User: What surface does this minibinder cover on its target, a PadR N-terminal domain-containing transcription regulator from unclassified Candidatus Bathyarchaeota?

Target: MPKPQGSCGATKMKILAIISNNGDDGQESYGYDIWRTMKESFHIYLDDKDIGNVYHHLNDLCALNYVSRDDSVPDGRCFYNVTDEGRAVKTKYSQYVEILKSGK

Starting binder: DQQQQYRLQVRLLQQQLEIYMNENGHLSPDIRNKFRAIIRYKRQGGDLEEIIRRMSRLIRRIDDILDDLDRQQ

A model of the two together, with the target as the first chain:
């Protein structure tokens, strides 16, 4: 099945939505918390072993320059932010933001 | 109460599936038929936990298809 131009599937859009929504609430987005939100709000990646899929997509999003990784906190964790390039595709992830806000 | 939480879960899962159906015109007729079957079961007063299981499985199946298309090969 062919994909639309841009190679950004639904899982990547859900991750962008989570990071964007956390930023709206003044919260930092760590990879474990992103995975937990995927389970709780989108009901995918239910097994603990699936956390690696989330990190794989985060790495891809960083390579696409839609997400930036910040390692400035001293506790060894990285947190993630949506870049200006990521925000340019907001129309693709905004419906997932609506789902996140409806679940609160 | 737990029934209210199940109803909220069903609403959110259905909303996600509706996004998928509207945004991905290339999804097979089998997937669309499975979604319609779940909705029919829900309208007939189907068990909320079973509806959640069926919707979650369908979402996972669609996500796997879309992730396969997204992967660099």
């Amino acid at each position: 099945m062919p994909k639309p131009q841009g190679s950004c599937g639904a899982t990547k859009m859900k991750i962008l939505a989570i990071i964007s929504n956390n930023g709206d609430d003044g919260q930092e987005s760590y990879g474990y918390d992103i995975w937990r939100t995927m389970k709780e709000s989108f009901h995918i990646y239910l097994d603990d072993k699936d956390i690696g899929n989330v990190y794989h997509h985060l790495n891809d999003l960083c390579a696409l320059n839609y997400v930036s990784r910040d390692d400035s906190v001293p506790d060894g964790r990285c947190f993630y932010n949506v870049t200006d390039e990521g925000r340019a595709v907001k129309t693709k992830y905004s419906q997932y933001v609506e789902i996140l806000k409806s679940g609160k | 109460d737990q029934q209210q939480q199940y109803r909220l879960q069903v609403r959110l899962l259905q909303q996600q599936l509706e996004i998928y159906m509207n945004e991905n015109g290339h999804l097979s007729p089998d997937i669309r038929n499975k979604f319609r079957a779940i909705i029919r079961y829900k309208r007939q007063g189907g068990d909320l936990e079973e509806i959640i299981r069926r919707m979650s499985r369908l979402i996972r199946r669609i996500d796997d298809i879309l992730d396969d298309l997204d992967r660099q090969q």

Reply: Binder helices 1 and 3 cover three target stretches: G9 to K14, F42 to I44, and the helical Q95 to S102. All structures and binding effects here are predicted, not measured. Each variant modifies the incumbent, the best design so far, and is compared with it.

User: What does Q15->M + Q16->W + I19->Q + D70->W do?

Reply: In helix 1, Q15 touches target I99, Q16 hydrogen-bonds to target K14 and the F42 backbone, and I19 lies against target Q95, Y96 and I99. In helix 3, D70 salt-bridges target K12. The variant ranks worse and has no reliable pose. Lost polar bonds may contribute, but no substitution is isolated.

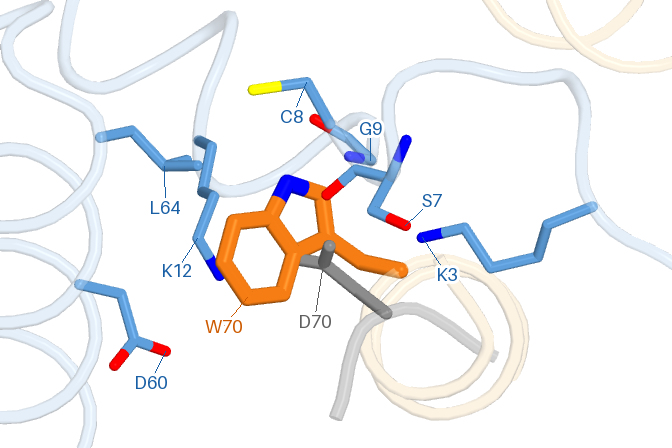
D70->W overlaid on the earlier pose, with the old side chain gray, the new orange, and target residues including G9 and K12 blue. Throughout, dashed lines are the polar contacts of just the one model drawn; the text goes by what most predictions agree on, which may be fewer bonds.

User: And L13->S + Q16->H + I19->V + D67->R?

Reply: Besides the Q16 and I19 contacts, this involves L13 resting on target H43 and D67 hydrogen-bonding to target T11. It ranks worse, with uncertain placement. Smaller side chains at 13 and 19 may reduce packing.

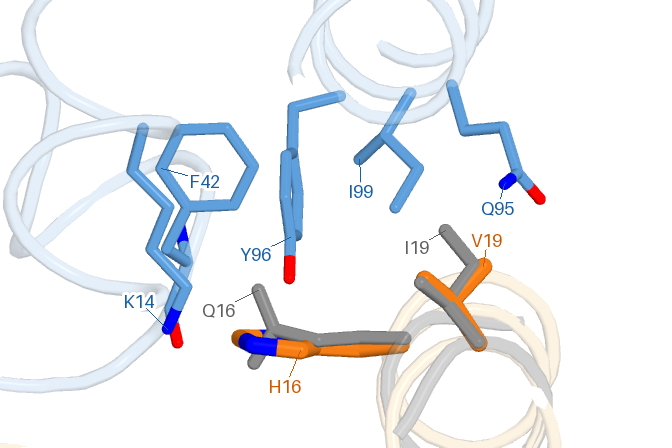
Q16->H + I19->V overlaid on the earlier pose near target K14, F42 and Y96.

User: What about D63->E alone?

Reply: D63, in helix 3, salt-bridges target K14 and touches I44. Glutamate ranks worse, and its contacts are unresolved. Since the charge is unchanged, length probably matters here.

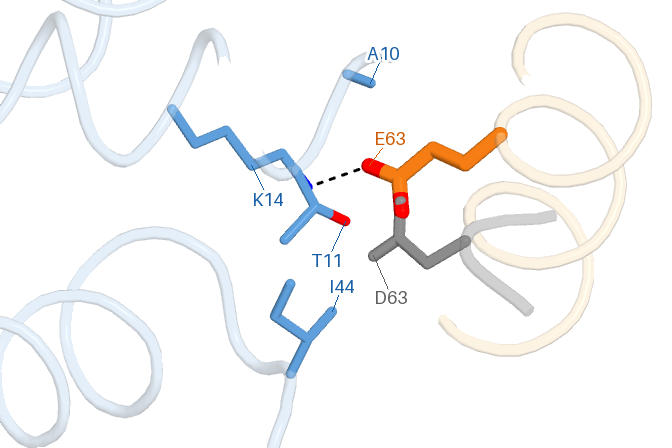
D63->E beside target K14 and I44.

User: H26->F + D70->N?

Reply: Loop residue H26 has no lasting target contact, while D70 meets target G9 and K12. The pair ranks worse, without a dependable pose. Neutralizing the partner of K12 is one possible cause.

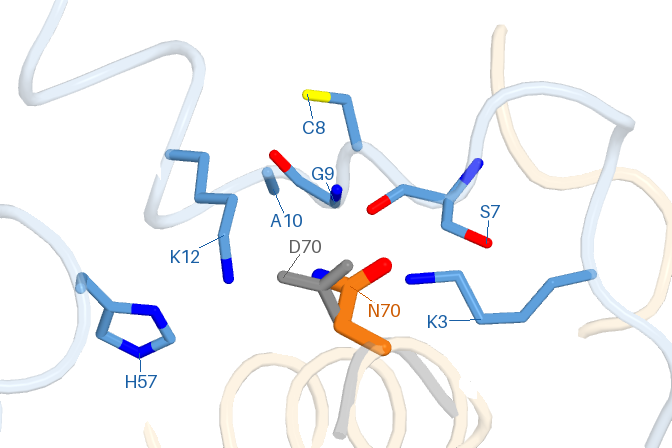
D70->N overlaid on the earlier pose near target G9 and K12.

User: How does I59->R + D67->Q fare?

Reply: In helix 3, I59 grazes target K14, F42 and I44, and D67 bonds to target T11. The ranking is worse and the pose unclear. Arginine might repel K14, or glutamine might fit poorly beside T11.

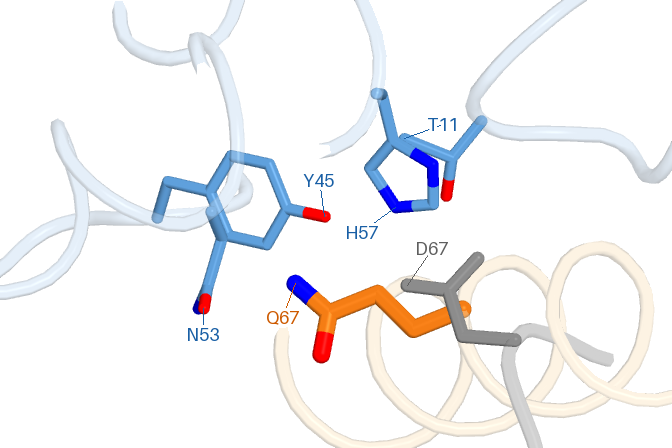
D67->Q overlaid on the earlier pose near target T11 and Y45.

User: And D67->Y by itself?

Reply: Replacing just this partner of target T11 ranks worse. No trustworthy pose emerges, but a bulky neutral ring plausibly cannot stand in for a small carboxylate.

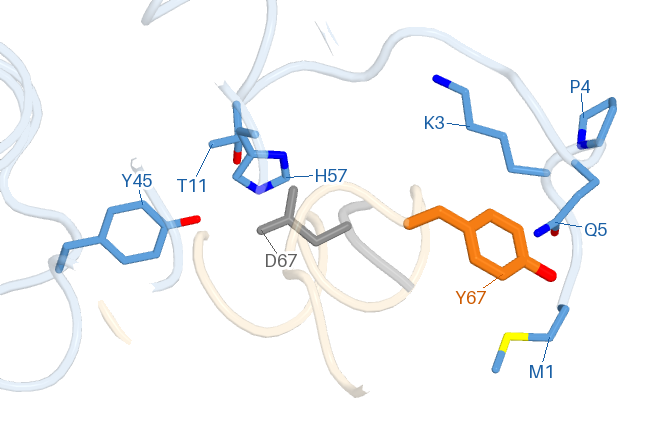
D67->Y beside target T11, Y45 and H57.

User: H26->D + D67->M?

Reply: H26 lacks a steady partner, whereas D67 has target T11. This ranks worse, with placement unresolved. Methionine is a poor hydrogen-bond acceptor, which may contribute.

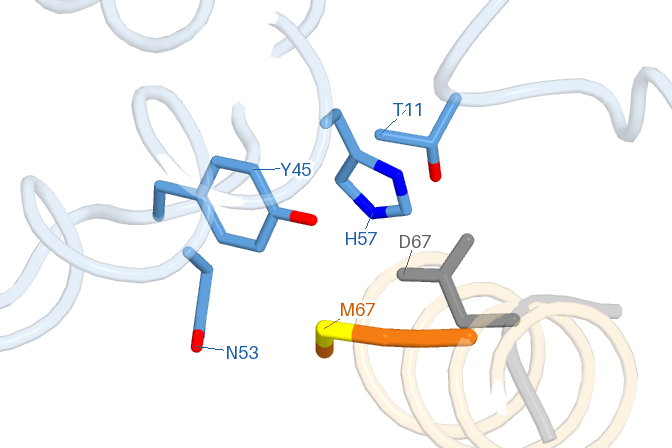
D67->M beside target T11, Y45 and H57.

User: What about L12->H + I59->F + D67->S + D70->Y?

Reply: L12 touches target S102, I59 skims the surface around target F42, and the aspartates engage target T11 and K12. The combination ranks worse and cannot be placed reliably. Removing both acids could be responsible, as could added bulk.

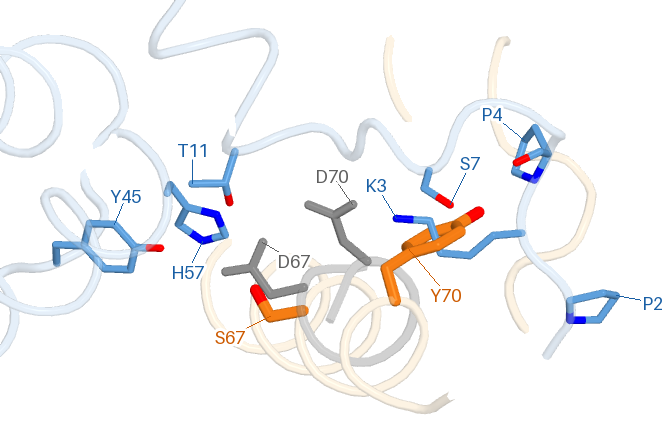
D70->Y + D67->S overlaid on the earlier pose near target S7, T11 and H57.

User: Q9->K + Q15->M?

Reply: These helix 1 glutamines rest on target H43 and I99, respectively. The variant ranks better and becomes the incumbent. K9 keeps the H43 contact, M15 spans target E98 and I99, and binder L12 gains target G103. Methionine may suit the nonpolar I99, though either substitution could supply the gain.

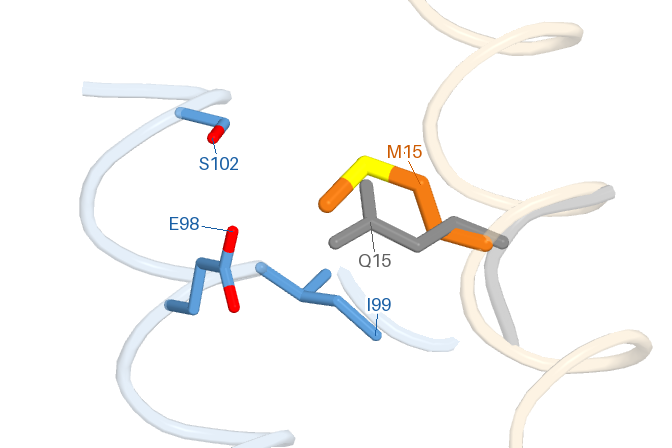
Q15->M beside target E98, I99 and S102.

User: How about K9->R + I19->L + S56->D + D63->E?

Reply: K9 touches target H43, to which S56 in helix 3 hydrogen-bonds. I19 meets target Q95 and Y96, and D63 pairs with target K14. This ranks far worse, with no credible pose. D63->E is a suspect because it also hurts alone.

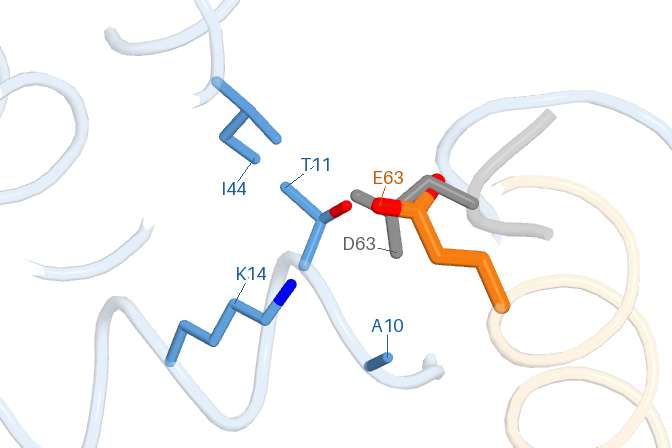
D63->E near target T11, K14 and I44.

User: K9->N + M15->L + D63->E + Q73->E?

Reply: K9, M15 and D63 contact target H43, E98/I99 and K14, respectively, while terminal Q73 brushes target P4. The result ranks far worse, its geometry uncertain. Glutamate at 63 may again contribute, but the others are not cleared.

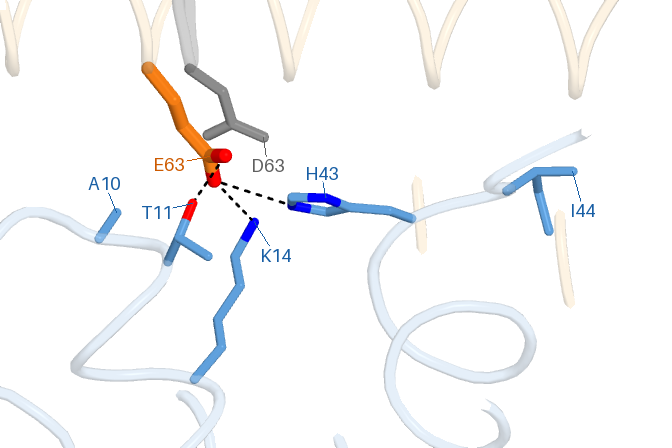
D63->E near target K14, H43 and I44.

User: What does E23->V do?

Reply: E23, late in helix 1, only grazes target Q95 in the incumbent. Valine ranks far worse and leaves the pose unsettled. So faint a contact does not explain this. Perhaps the branched, nonpolar side chain suits this helical position poorly.

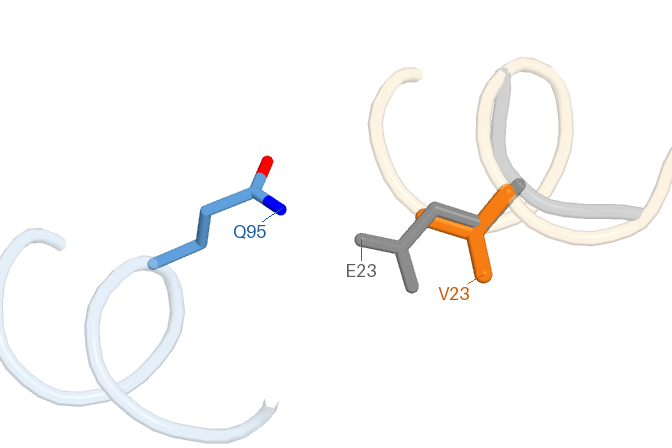
E23->V overlaid on the earlier pose near target Q95.

User: Q16->L + I19->D + I52->S + D67->A?

Reply: Q16 bonds to target K14 and F42, and I19 lies on target Q95 and Y96. In helix 3, I52 has no regular target partner, and D67 now only brushes target T11 and H57. The set ranks far worse, without reliable contacts. Losing Q16's hydrogen bonds or burying a charge at 19 could each be costly.

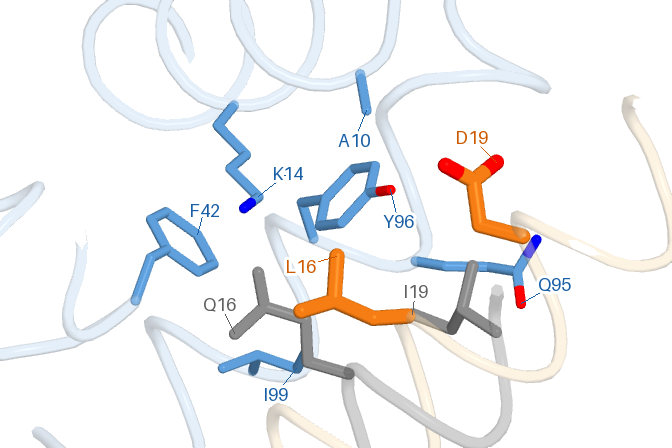
I19->D + Q16->L overlaid on the earlier pose near target K14, F42 and Y96.

User: And Y20->M?

Reply: Y20, in helix 1, sits against target A10, K14 and Y96 and hydrogen-bonds to K14. Methionine ranks far better, giving a new incumbent. M20 itself retains only packing against K14. However, binder Q16 gains contact with target I99, binder R60 reaches target I44, and binder D63 hydrogen-bonds to target T11, while binder L12 loses target G103. A slimmer, flexible side chain probably lets both helices settle more favorably.

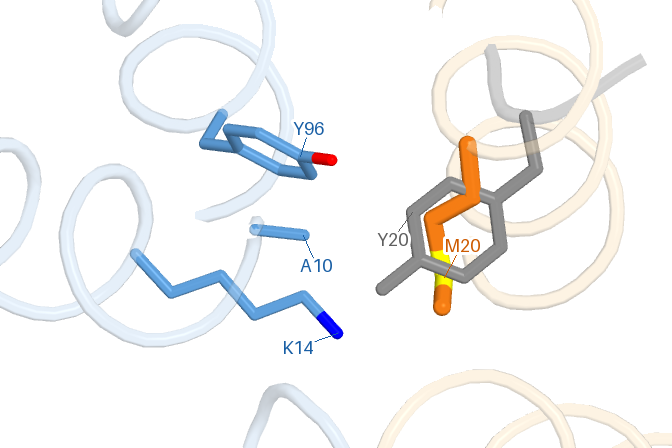
Y20->M beside target A10, K14 and Y96.

User: Y6->Q + E23->Q + D68->E + D70->E?

Reply: Y6 in helix 1 and D68 in helix 3 make no sustained target contact, E23 grazes target Q95, and D70 salt-bridges target K12. This ranks better and takes over as incumbent.

Q6 and E68 remain off the interface. Q23 lies against target K92 and hydrogen-bonds to its backbone. E70 keeps the salt bridge, touches target S7 and bonds to the target G9 backbone. Binder M20 gains target Y96, while binder L12 loses target I99. The new backbone bonds may explain the gain, though no single substitution can be credited.

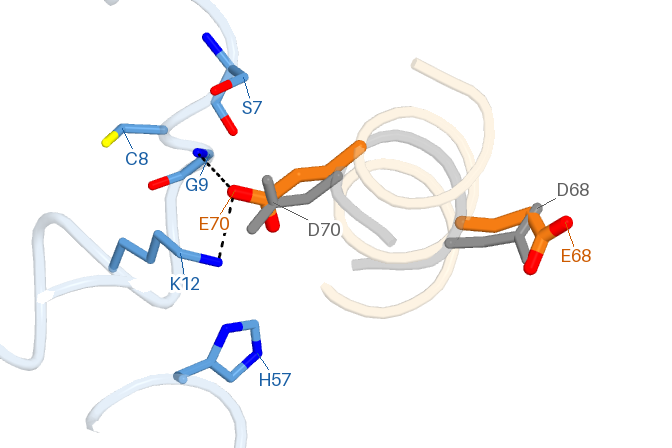
D70->E + D68->E with target S7, G9 and K12.

User: What about L13->M?

Reply: L13, in helix 1, rests on target H43. The variant ranks about the same, so the incumbent stays. Methionine keeps that contact and binder M20 gains target A10, but binder S56 and D63 lose their hydrogen bonds to target H43 and T11. These shifts may offset each other.

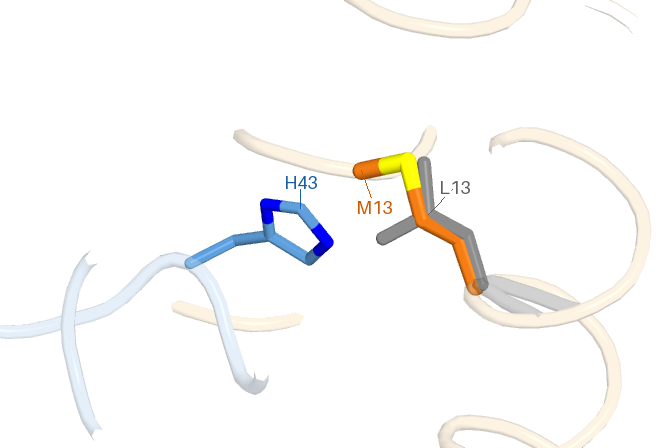
L13->M beside target H43.

User: Which design is best overall?

Reply: The one carrying Y6->Q + Q9->K + Q15->M + Y20->M + E23->Q + D68->E + D70->E. It ranks far better than the start, and its interface is predicted with confidence.

Its sequence: DQQQQQRLKVRLLQMQLEIMMNQNGHLSPDIRNKFRAIIRYKRQGGDLEEIIRRMSRLIRRIDDILDELERQQ

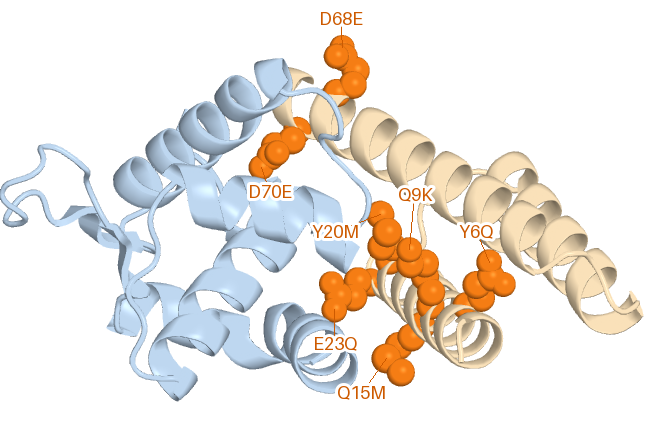
The whole final complex, with the target pale blue, the binder pale orange, and side chains differing from the start as orange spheres.

User: What does this target want from a binder?

Reply: On helix 1, the predictions favor nonpolar side chains at 15, 19 and 20, facing the target's Y96 and I99 patch and K14. Methionine in place of tyrosine at 20 is the clearest single gain. Glutamines at 16 and 23 supply hydrogen bonds to target K14 and the K92 backbone. Binder K9, L13 and S56 gather around target H43, with methionine also tolerated at 13.

On helix 3, they favor a row of acids: aspartate at 63 for target K14 and T11, aspartate at 67 for target T11, Y45 and H57, and glutamate at 70 for target K12 and G9. Binder R60 adds packing against target I44 and L46.

They disfavor glutamate at 63, tyrosine at 67 and valine at 23, each tested alone. Replacing Q16 or I19, or removing the charge at 70, also looks unfavorable, but that evidence comes only from combined substitutions.